# Side-chain swaps in a nanobody against a DUF4440 protein

The starting design was a 115-residue nanobody modelled with all three binding loops (CDRs) against its target, a DUF4440 domain-containing protein from Pseudomonadota.

Target sequence: MTGADDAQDHAEIDALIAAFYGAFDNRGGRATPAEALRDMFLPEAIVTRAAGSGTDTMTVDSFIAPRARMLSDGTLTDFHEWETHARTQVLRDIACRHSTYEKRGLYQGTPYDAGGAKLFQLVRTLRGWRIASIAWEDDP

Starting nanobody: QLQLVESGGGLVQAGGSMRLSCAASRNIRISVYGWHRQAPGKQRELVAKISNIGTYYADSVKGRFTISRDNTKNTVYLQMNSLKVEDTAVYYCAAFDPSDFEEYWGQGTQVTVSS

Co-folded model of the target and the binder:
Amino acid sequence: MTGADDAQDHAEIDALIAAFYGAFDNRGGRATPAEALRDMFLPEAIVTRAAGSGTDTMTVDSFIAPRARMLSDGTLTDFHEWETHARTQVLRDIACRHSTYEKRGLYQGTPYDAGGAKLFQLVRTLRGWRIASIAWEDDP
Amino acid sequence: QLQLVESGGGLVQAGGSMRLSCAASRNIRISVYGWHRQAPGKQRELVAKISNIGTYYADSVKGRFTISRDNTKNTVYLQMNSLKVEDTAVYYCAAFDPSDFEEYWGQGTQVTVSS
Repeated sequence: MTGADDAQDHAEIDALIAAFYGAFDNRGGRATPAEALRDMFLPEAIVTRAAGSGTDTMTVDSFIAPRARMLSDGTLTDFHEWETHARTQVLRDIACRHSTYEKRGLYQGTPYDAGGAKLFQLVRTLRGWRIASIAWEDDP
Repeated sequence: QLQLVESGGGLVQAGGSMRLSCAASRNIRISVYGWHRQAPGKQRELVAKISNIGTYYADSVKGRFTISRDNTKNTVYLQMNSLKVEDTAVYYCAAFDPSDFEEYWGQGTQVTVSS
């Protein structure tokens, strides 16, 4: 009973999270698709960064806006982020995803890279799977 | 909330040396630190940057200045040797944290090189 439904849910979640990470790719001058990115979330979703020095909790809009600005104003160029490993557990209409990532870019022309982990909470809505929350921390 | 605090500036004779320090107020993971300077009446210019991949220097300071970092102290340094009167400026520490897509700047420290 759950095998085919489970596989479809995993594929949909994989596609959603691949699109999430891909939304920040500005190589070739690509613009951040802010409306599509916002639509990946529940309207009331929360996004939380852990940084060892404290936490920052954001709304969807306060998460998206500064990233879209920096990725479009020349500050951060040739940026992309990608998932390196994931584990997803689906429980009917809720899911969690343990995600590791790497990212690279040019900050004012200076190359850097970083990696880290994101934990996603997801819920199935009438319009498909949506992100209910993210917590993340970049690696040391 | 992150604060960058520069120290080590002051007066030095031409040909002398000086070390600037920049301490971050929190233990955070910064991918790029930089030093910039602004002489009176001039635009702020890059002096040096250090990332986890390498170091980068303006041509005017190559061979004389060295940027380094101590991640255990959340501190970046600028060792300035063979100082010239032209190096007189306010020196600013900057940091980029890719985890929050934020740039941070210090308040600056004055370096004055007398002949």

Residues are numbered sequentially along each chain, not by an antibody scheme. CDR3 lay between the target's helical face around Met70 and the strands bearing Arg49 and Trp136. CDR2 followed target residues Tyr107 to Asp113, while CDR1 touched that stretch and the target's C-terminal end.

All structures and effects came from computation, and none from experiment. Each variant was built on the best design so far, called the working design, and compared with it.

## Phe101Gln

Phe101 in CDR3, which nestled among target Arg67, Met70, Leu71, Leu76 and Phe79, was changed to glutamine. The swap was expected to hurt badly and was dropped. The variant could not be placed on the target with confidence. A polar amide was probably a poor substitute for an aromatic ring in this largely hydrophobic pocket.

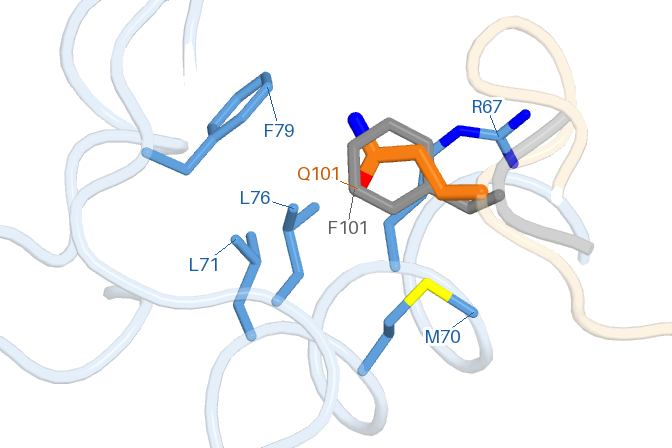
Phe101Gln, with the old side chain in gray, the new one in orange, and target Arg67, Met70, Leu71, Leu76 and Phe79 in blue. In every panel, a dashed line is a polar contact in that particular model; the discussion ignores those that don't recur across predictions.

## Arg29Leu and Ser99Ile

Arg29 in CDR1 formed a salt bridge with target Glu137 and touched Asp139 and Pro140. Ser99 in CDR3 hydrogen-bonded to target Arg49, made backbone hydrogen bonds with Arg67 and Trp136, and touched Asp138. Making them leucine and isoleucine was expected to hurt severely, so neither stayed. No reliable pose emerged. Hydrophobic groups may have suited these polar surroundings poorly, but the effects of the two swaps could not be separated.

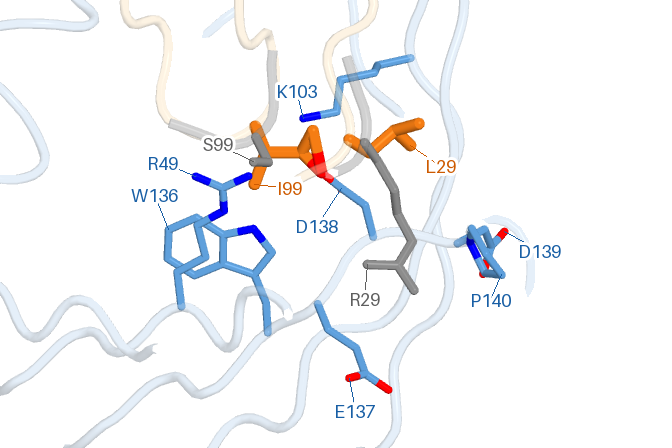
Arg29Leu and Ser99Ile near target Arg49, Lys103 and Trp136 through Pro140.

## Arg29Lys

Lysine replaced binder Arg29, keeping a positive charge beside target Glu137, Asp139 and Pro140. Little difference was expected, and arginine remained. The lysine touched only Pro140, and the salt bridge from binder Asp97 to target Arg49 also vanished. This suggested that neither that bridge nor the one to Glu137 was essential.

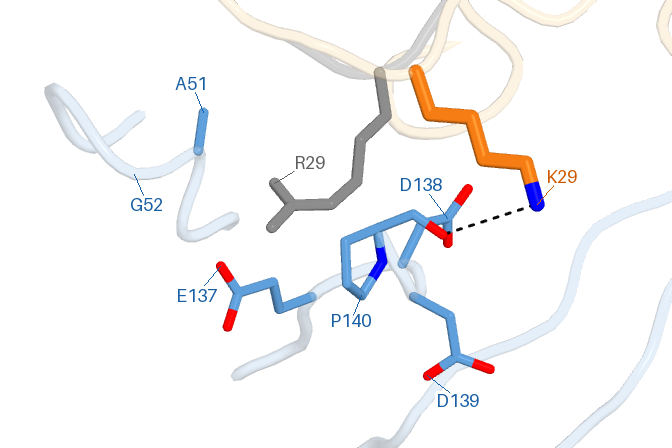
Arg29Lys beside target Glu137, Asp138, Asp139 and Pro140.

## Ser51Asn

Ser51 in CDR2, hydrogen-bonded to the backbone of target Pro111, became asparagine. This was expected to hurt, and serine was kept. The variant's position on the target was uncertain. Asparagine can also form hydrogen bonds, but it may have been too large to do so this close to the target's main chain.

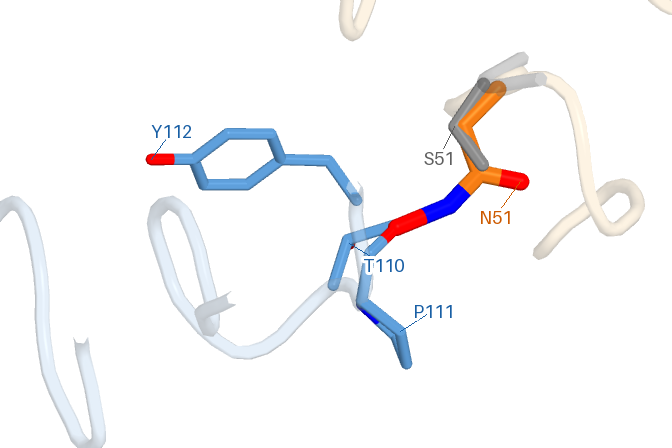
Ser51Asn with target Thr110, Pro111 and Tyr112.

## Ile53Leu and Glu103Thr

Binder Ile53 lay against target Pro111, Tyr112 and Asp113, while binder Glu103 rested on target Tyr107 and hydrogen-bonded to it and Gln108. Leucine and threonine in their places were expected to neither help nor hurt, and the working design stood. Leu53 kept the same neighbors, and Thr103 held on to Tyr107 but lost Gln108, a bond that seemed dispensable.

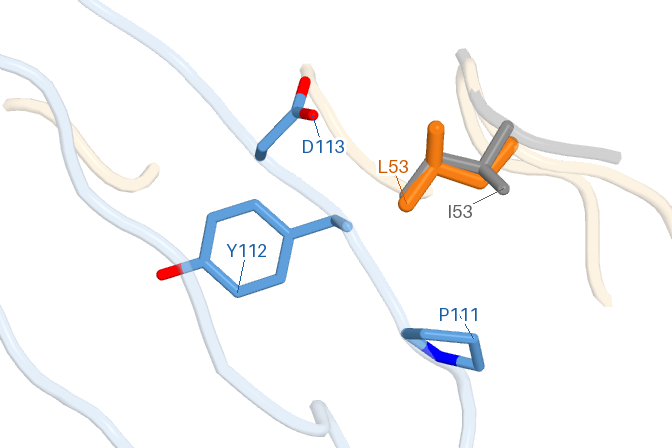
Ile53Leu against target Pro111, Tyr112 and Asp113.

## Tyr56Phe and Phe101Leu

This variant removed the hydroxyl from binder Tyr56, which leaned on target Thr110 and Pro111, and substituted leucine for binder Phe101 in the pocket around target Met70. The pair was expected to hurt and was set aside. There was no trustworthy model of its contacts. Leucine may have filled the pocket less well, although either swap could have been responsible.

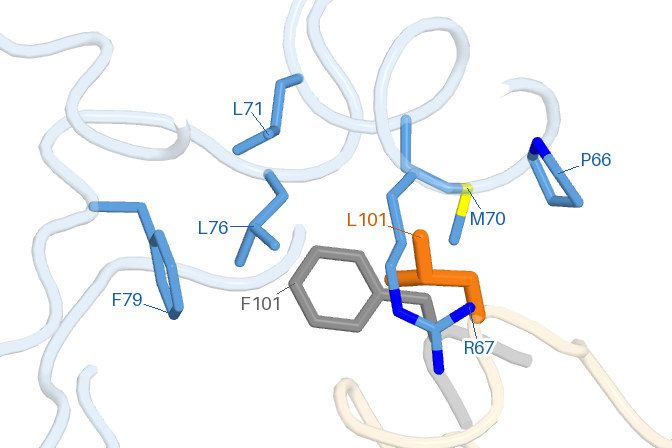
Phe101Leu among target Pro66, Arg67, Met70, Leu71, Leu76 and Phe79.

## Tyr56Leu

Binder Tyr56, next to target Thr110 and Pro111, was exchanged for leucine. The expected effect was negligible, so tyrosine stayed. Leu56 only grazed target Gln108 and Thr110, while binder Lys49 traded its hydrogen bonds to Thr110 and the Gln108 backbone for one to the Gln108 side chain. An aromatic ring was apparently unnecessary here.

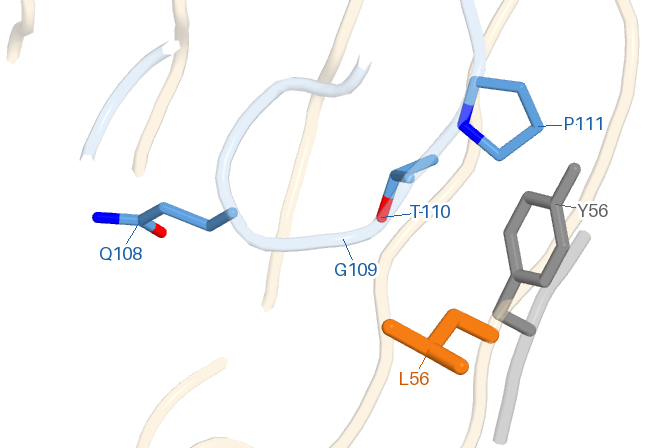
Tyr56Leu alongside target Gln108 through Pro111.

## Gly54Glu

Gly54 in CDR2 had no consistent contact with the target and was changed to glutamate. The swap was expected to help, and it entered the working design. Glu54 settled against target Pro111 without forming a salt bridge, so the gain may have come from added packing more than from charge.

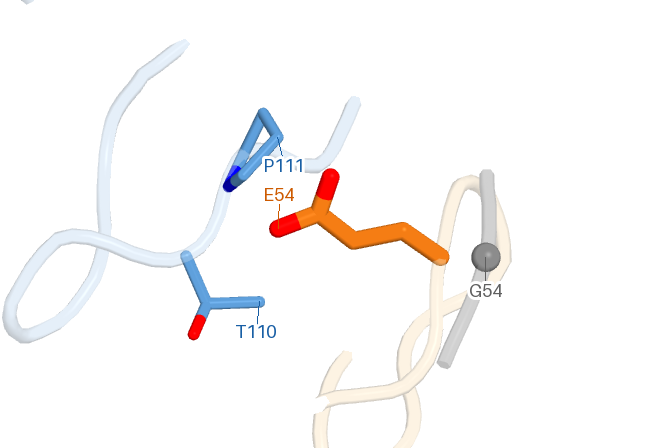
Gly54Glu beside target Thr110 and Pro111.

## Glu103Ile

In the new working design, binder Glu103 touched target Met70 and Tyr107 and hydrogen-bonded to Tyr107 and Gln108. Isoleucine here was expected to change little, and the variant was not adopted. It preserved the packing while giving up the hydrogen bonds, which suggested that nonpolar contact was enough at this position.

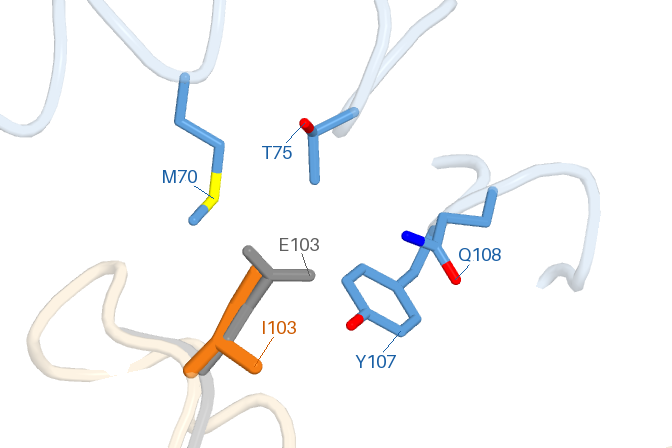
Glu103Ile with target Met70, Thr75, Tyr107 and Gln108.

## Phe101Ile

Isoleucine took the place of binder Phe101 amid target Arg67, Met70, Leu71, Leu76 and Phe79. Expected to hurt, the swap was discarded. Ile101 reached only target Pro66 and Arg67, and binder Pro98 lost its backbone hydrogen bond to target Lys103. A shorter side chain that branches near the backbone probably could not extend to the pocket's hydrophobic lining.

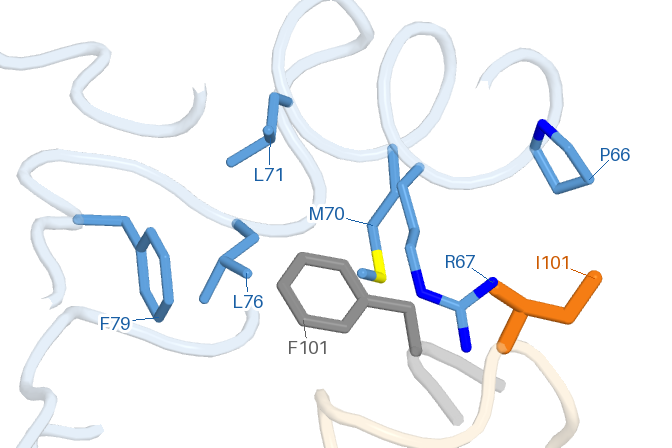
Phe101Ile with target Pro66, Arg67, Met70, Leu71, Leu76 and Phe79.

## Phe101Met

Binder Phe101, in the same pocket, was next changed to methionine. No real gain or loss was expected, and phenylalanine remained. Met101 touched target Arg67, Met70, Leu76 and Phe79, missing only Leu71. Its long, flexible, nonpolar chain seemed able to cover much of the ring's territory.

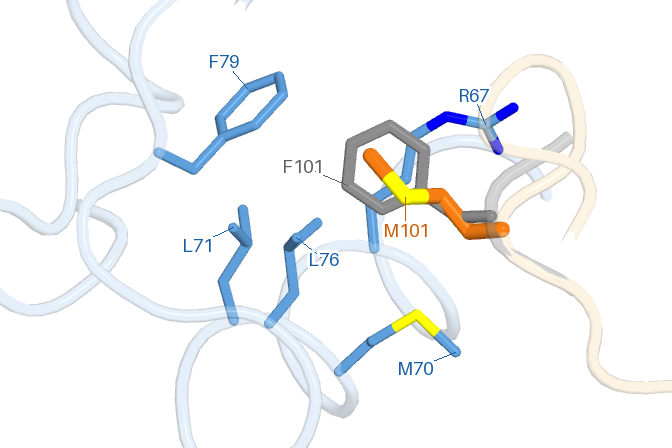
Phe101Met among target Arg67, Met70, Leu71, Leu76 and Phe79.

## Glu54Gly and Phe101Met

Binder Glu54, which rested on target Pro111, reverted to glycine, and methionine again replaced Phe101 in the pocket. Together they were expected to hurt, leaving the working design unchanged. Gly54 made no lasting contact, and Met101 touched target Arg67, Leu76 and Phe79. Since methionine alone had been neutral, removing the glutamate was the likely cause.

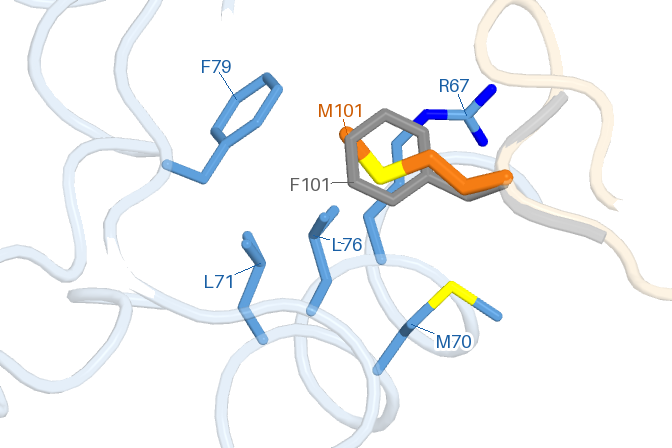
Phe101Met in the double variant, with target Arg67, Met70, Leu71, Leu76 and Phe79.

## Phe101Gly

Glycine at binder position 101 removed the whole side chain that had met target Arg67, Met70, Leu71, Leu76 and Phe79. This was expected to hurt greatly and was rejected. No dependable pose was found. Glycine presumably left the pocket empty and may also have loosened CDR3.

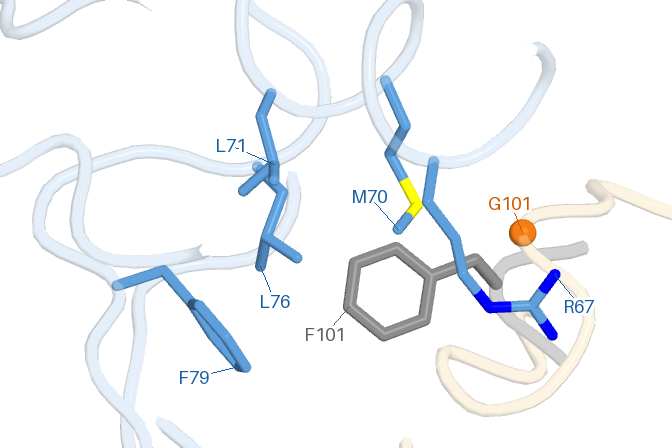
Phe101Gly with target Arg67, Met70, Leu71, Leu76 and Phe79.

## Asp100Leu and Glu103Ile

Two acidic CDR3 residues became hydrophobic: Asp100, salt-bridged to target Arg49, turned into leucine, and Glu103, in contact with target Met70, Tyr107 and Gln108, into isoleucine. The combination was expected to help, and both swaps were carried forward.

Leu100 lay against target Arg49, Asp56 and Trp136, and Ile103 against Met70 and Tyr107. CDR1 gained contacts, including a salt bridge from its Arg26 to target Asp56, while binder Ser99 lost backbone hydrogen bonds with target Trp136 and Asp138. Glu103Ile alone had been neutral, which pointed to Asp100Leu, by itself or in concert with it. Leucine probably added nonpolar contact while removing a negative charge near target Asp56.

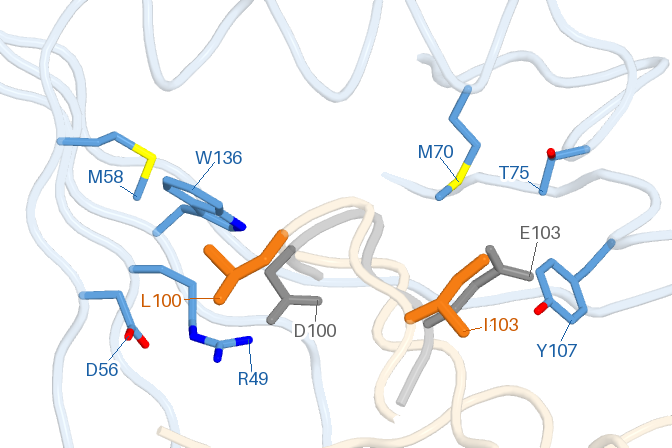
Asp100Leu and Glu103Ile with target Arg49, Asp56, Met70, Tyr107 and Trp136.

## Ile53Leu

Binder Ile53, now touching target Pro111 and Tyr112, was swapped for leucine on its own. The variant was expected to do about as well, so isoleucine stayed. Leu53 kept those contacts and added target Asp113, suggesting that this surface accepted either branching pattern.

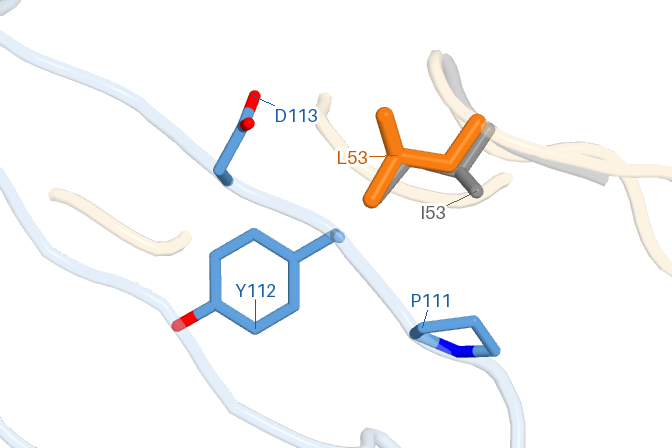
Ile53Leu beside target Pro111, Tyr112 and Asp113.

## Glu102Ser

Glu102 in CDR3, which merely brushed target Met70, was shortened to serine. This was expected to have no appreciable effect and was not retained. Ser102 was just as marginal, although binder Leu100 picked up target Met58. Position 102 probably contributed little to the interface.

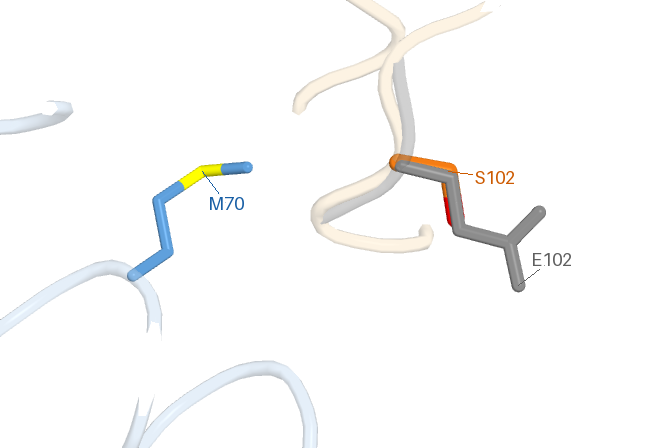
Glu102Ser near target Met70.

## Ser99Arg

Arginine replaced binder Ser99, which now hydrogen-bonded to target Arg49 and Trp136 and made a backbone hydrogen bond with Arg67. The swap was expected to hurt a great deal, and serine stayed. The complex could not be modelled confidently. A large side chain probably crowded this site, as isoleucine may have done earlier, and arginine would also have brought positive charge near target Arg49 and Lys103.

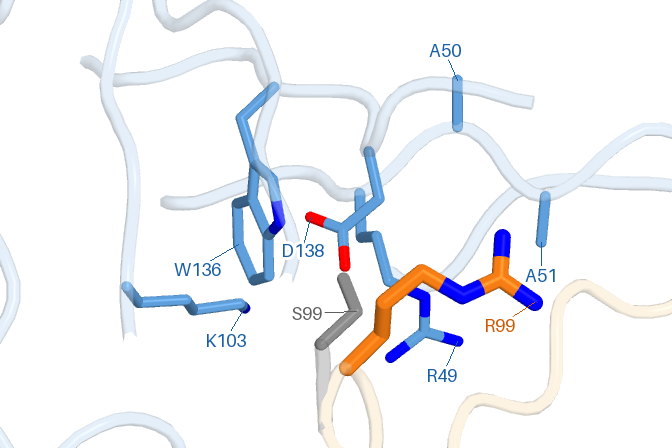
Ser99Arg with target Arg49, Lys103, Trp136 and Asp138.

## Pro98Ser

Pro98 in CDR3, which sat against target Tyr112 and used its backbone to hydrogen-bond with target Lys103, became serine. This was expected to help greatly, and it joined the working design. Ser98 kept both interactions and added a side-chain hydrogen bond to Lys103. Its hydroxyl likely gave the lysine a partner that proline's ring could not, and a freer backbone may have let the loop settle.

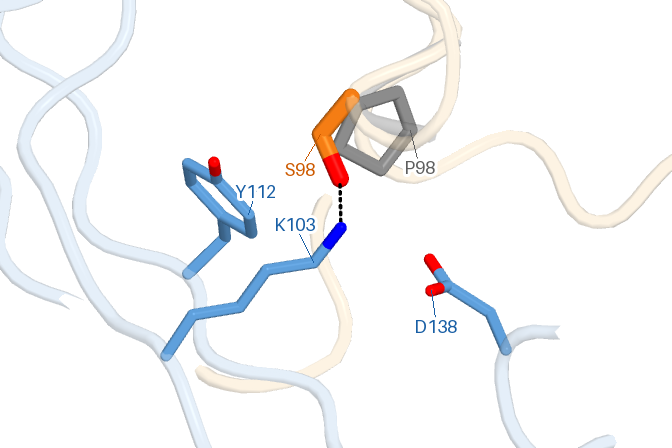
Pro98Ser with target Lys103, Tyr112 and Asp138.

## The final design and what the target wanted

The best design overall carried Gly54Glu, Pro98Ser, Asp100Leu and Glu103Ile. Together these were expected to help greatly relative to the start, and the interface was predicted with confidence.

Final nanobody: QLQLVESGGGLVQAGGSMRLSCAASRNIRISVYGWHRQAPGKQRELVAKISNIETYYADSVKGRFTISRDNTKNTVYLQMNSLKVEDTAVYYCAAFDSSLFEIYWGQGTQVTVSS

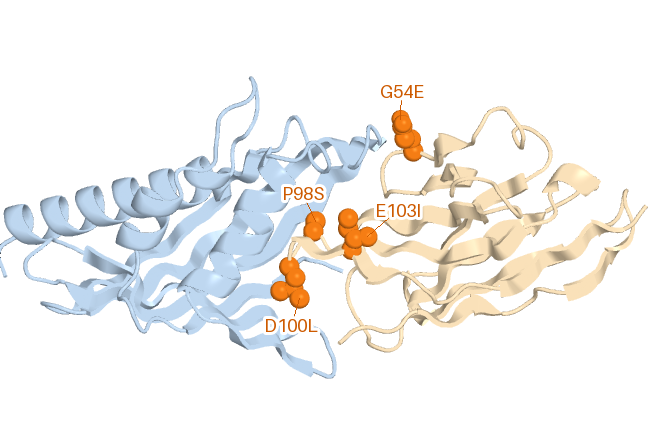
The whole final complex, with the target pale blue, the binder pale orange, and side chains that differ from the start as orange spheres.

The predictions favored an interface centered on CDR3. Binder position 101 needed a hydrophobic side chain long enough to reach target Leu76 and Phe79, with phenylalanine or methionine serving. Small hydroxyl-bearing residues suited positions 98 and 99, where serines hydrogen-bonded to target Lys103, Arg49 and Trp136. Leucine at binder position 100, tested alongside isoleucine at 103, was preferred to a salt-bridging aspartate. In CDR2, the models favored serine at 51 and glutamate over glycine at 54, both meeting target Pro111.

Binder positions 53, 56 and 102 had room for alternatives, and 29 accepted lysine. The swaps to avoid, by these predictions, were glutamine, glycine or isoleucine at 101, a bulky positive residue at 99, and asparagine at 51.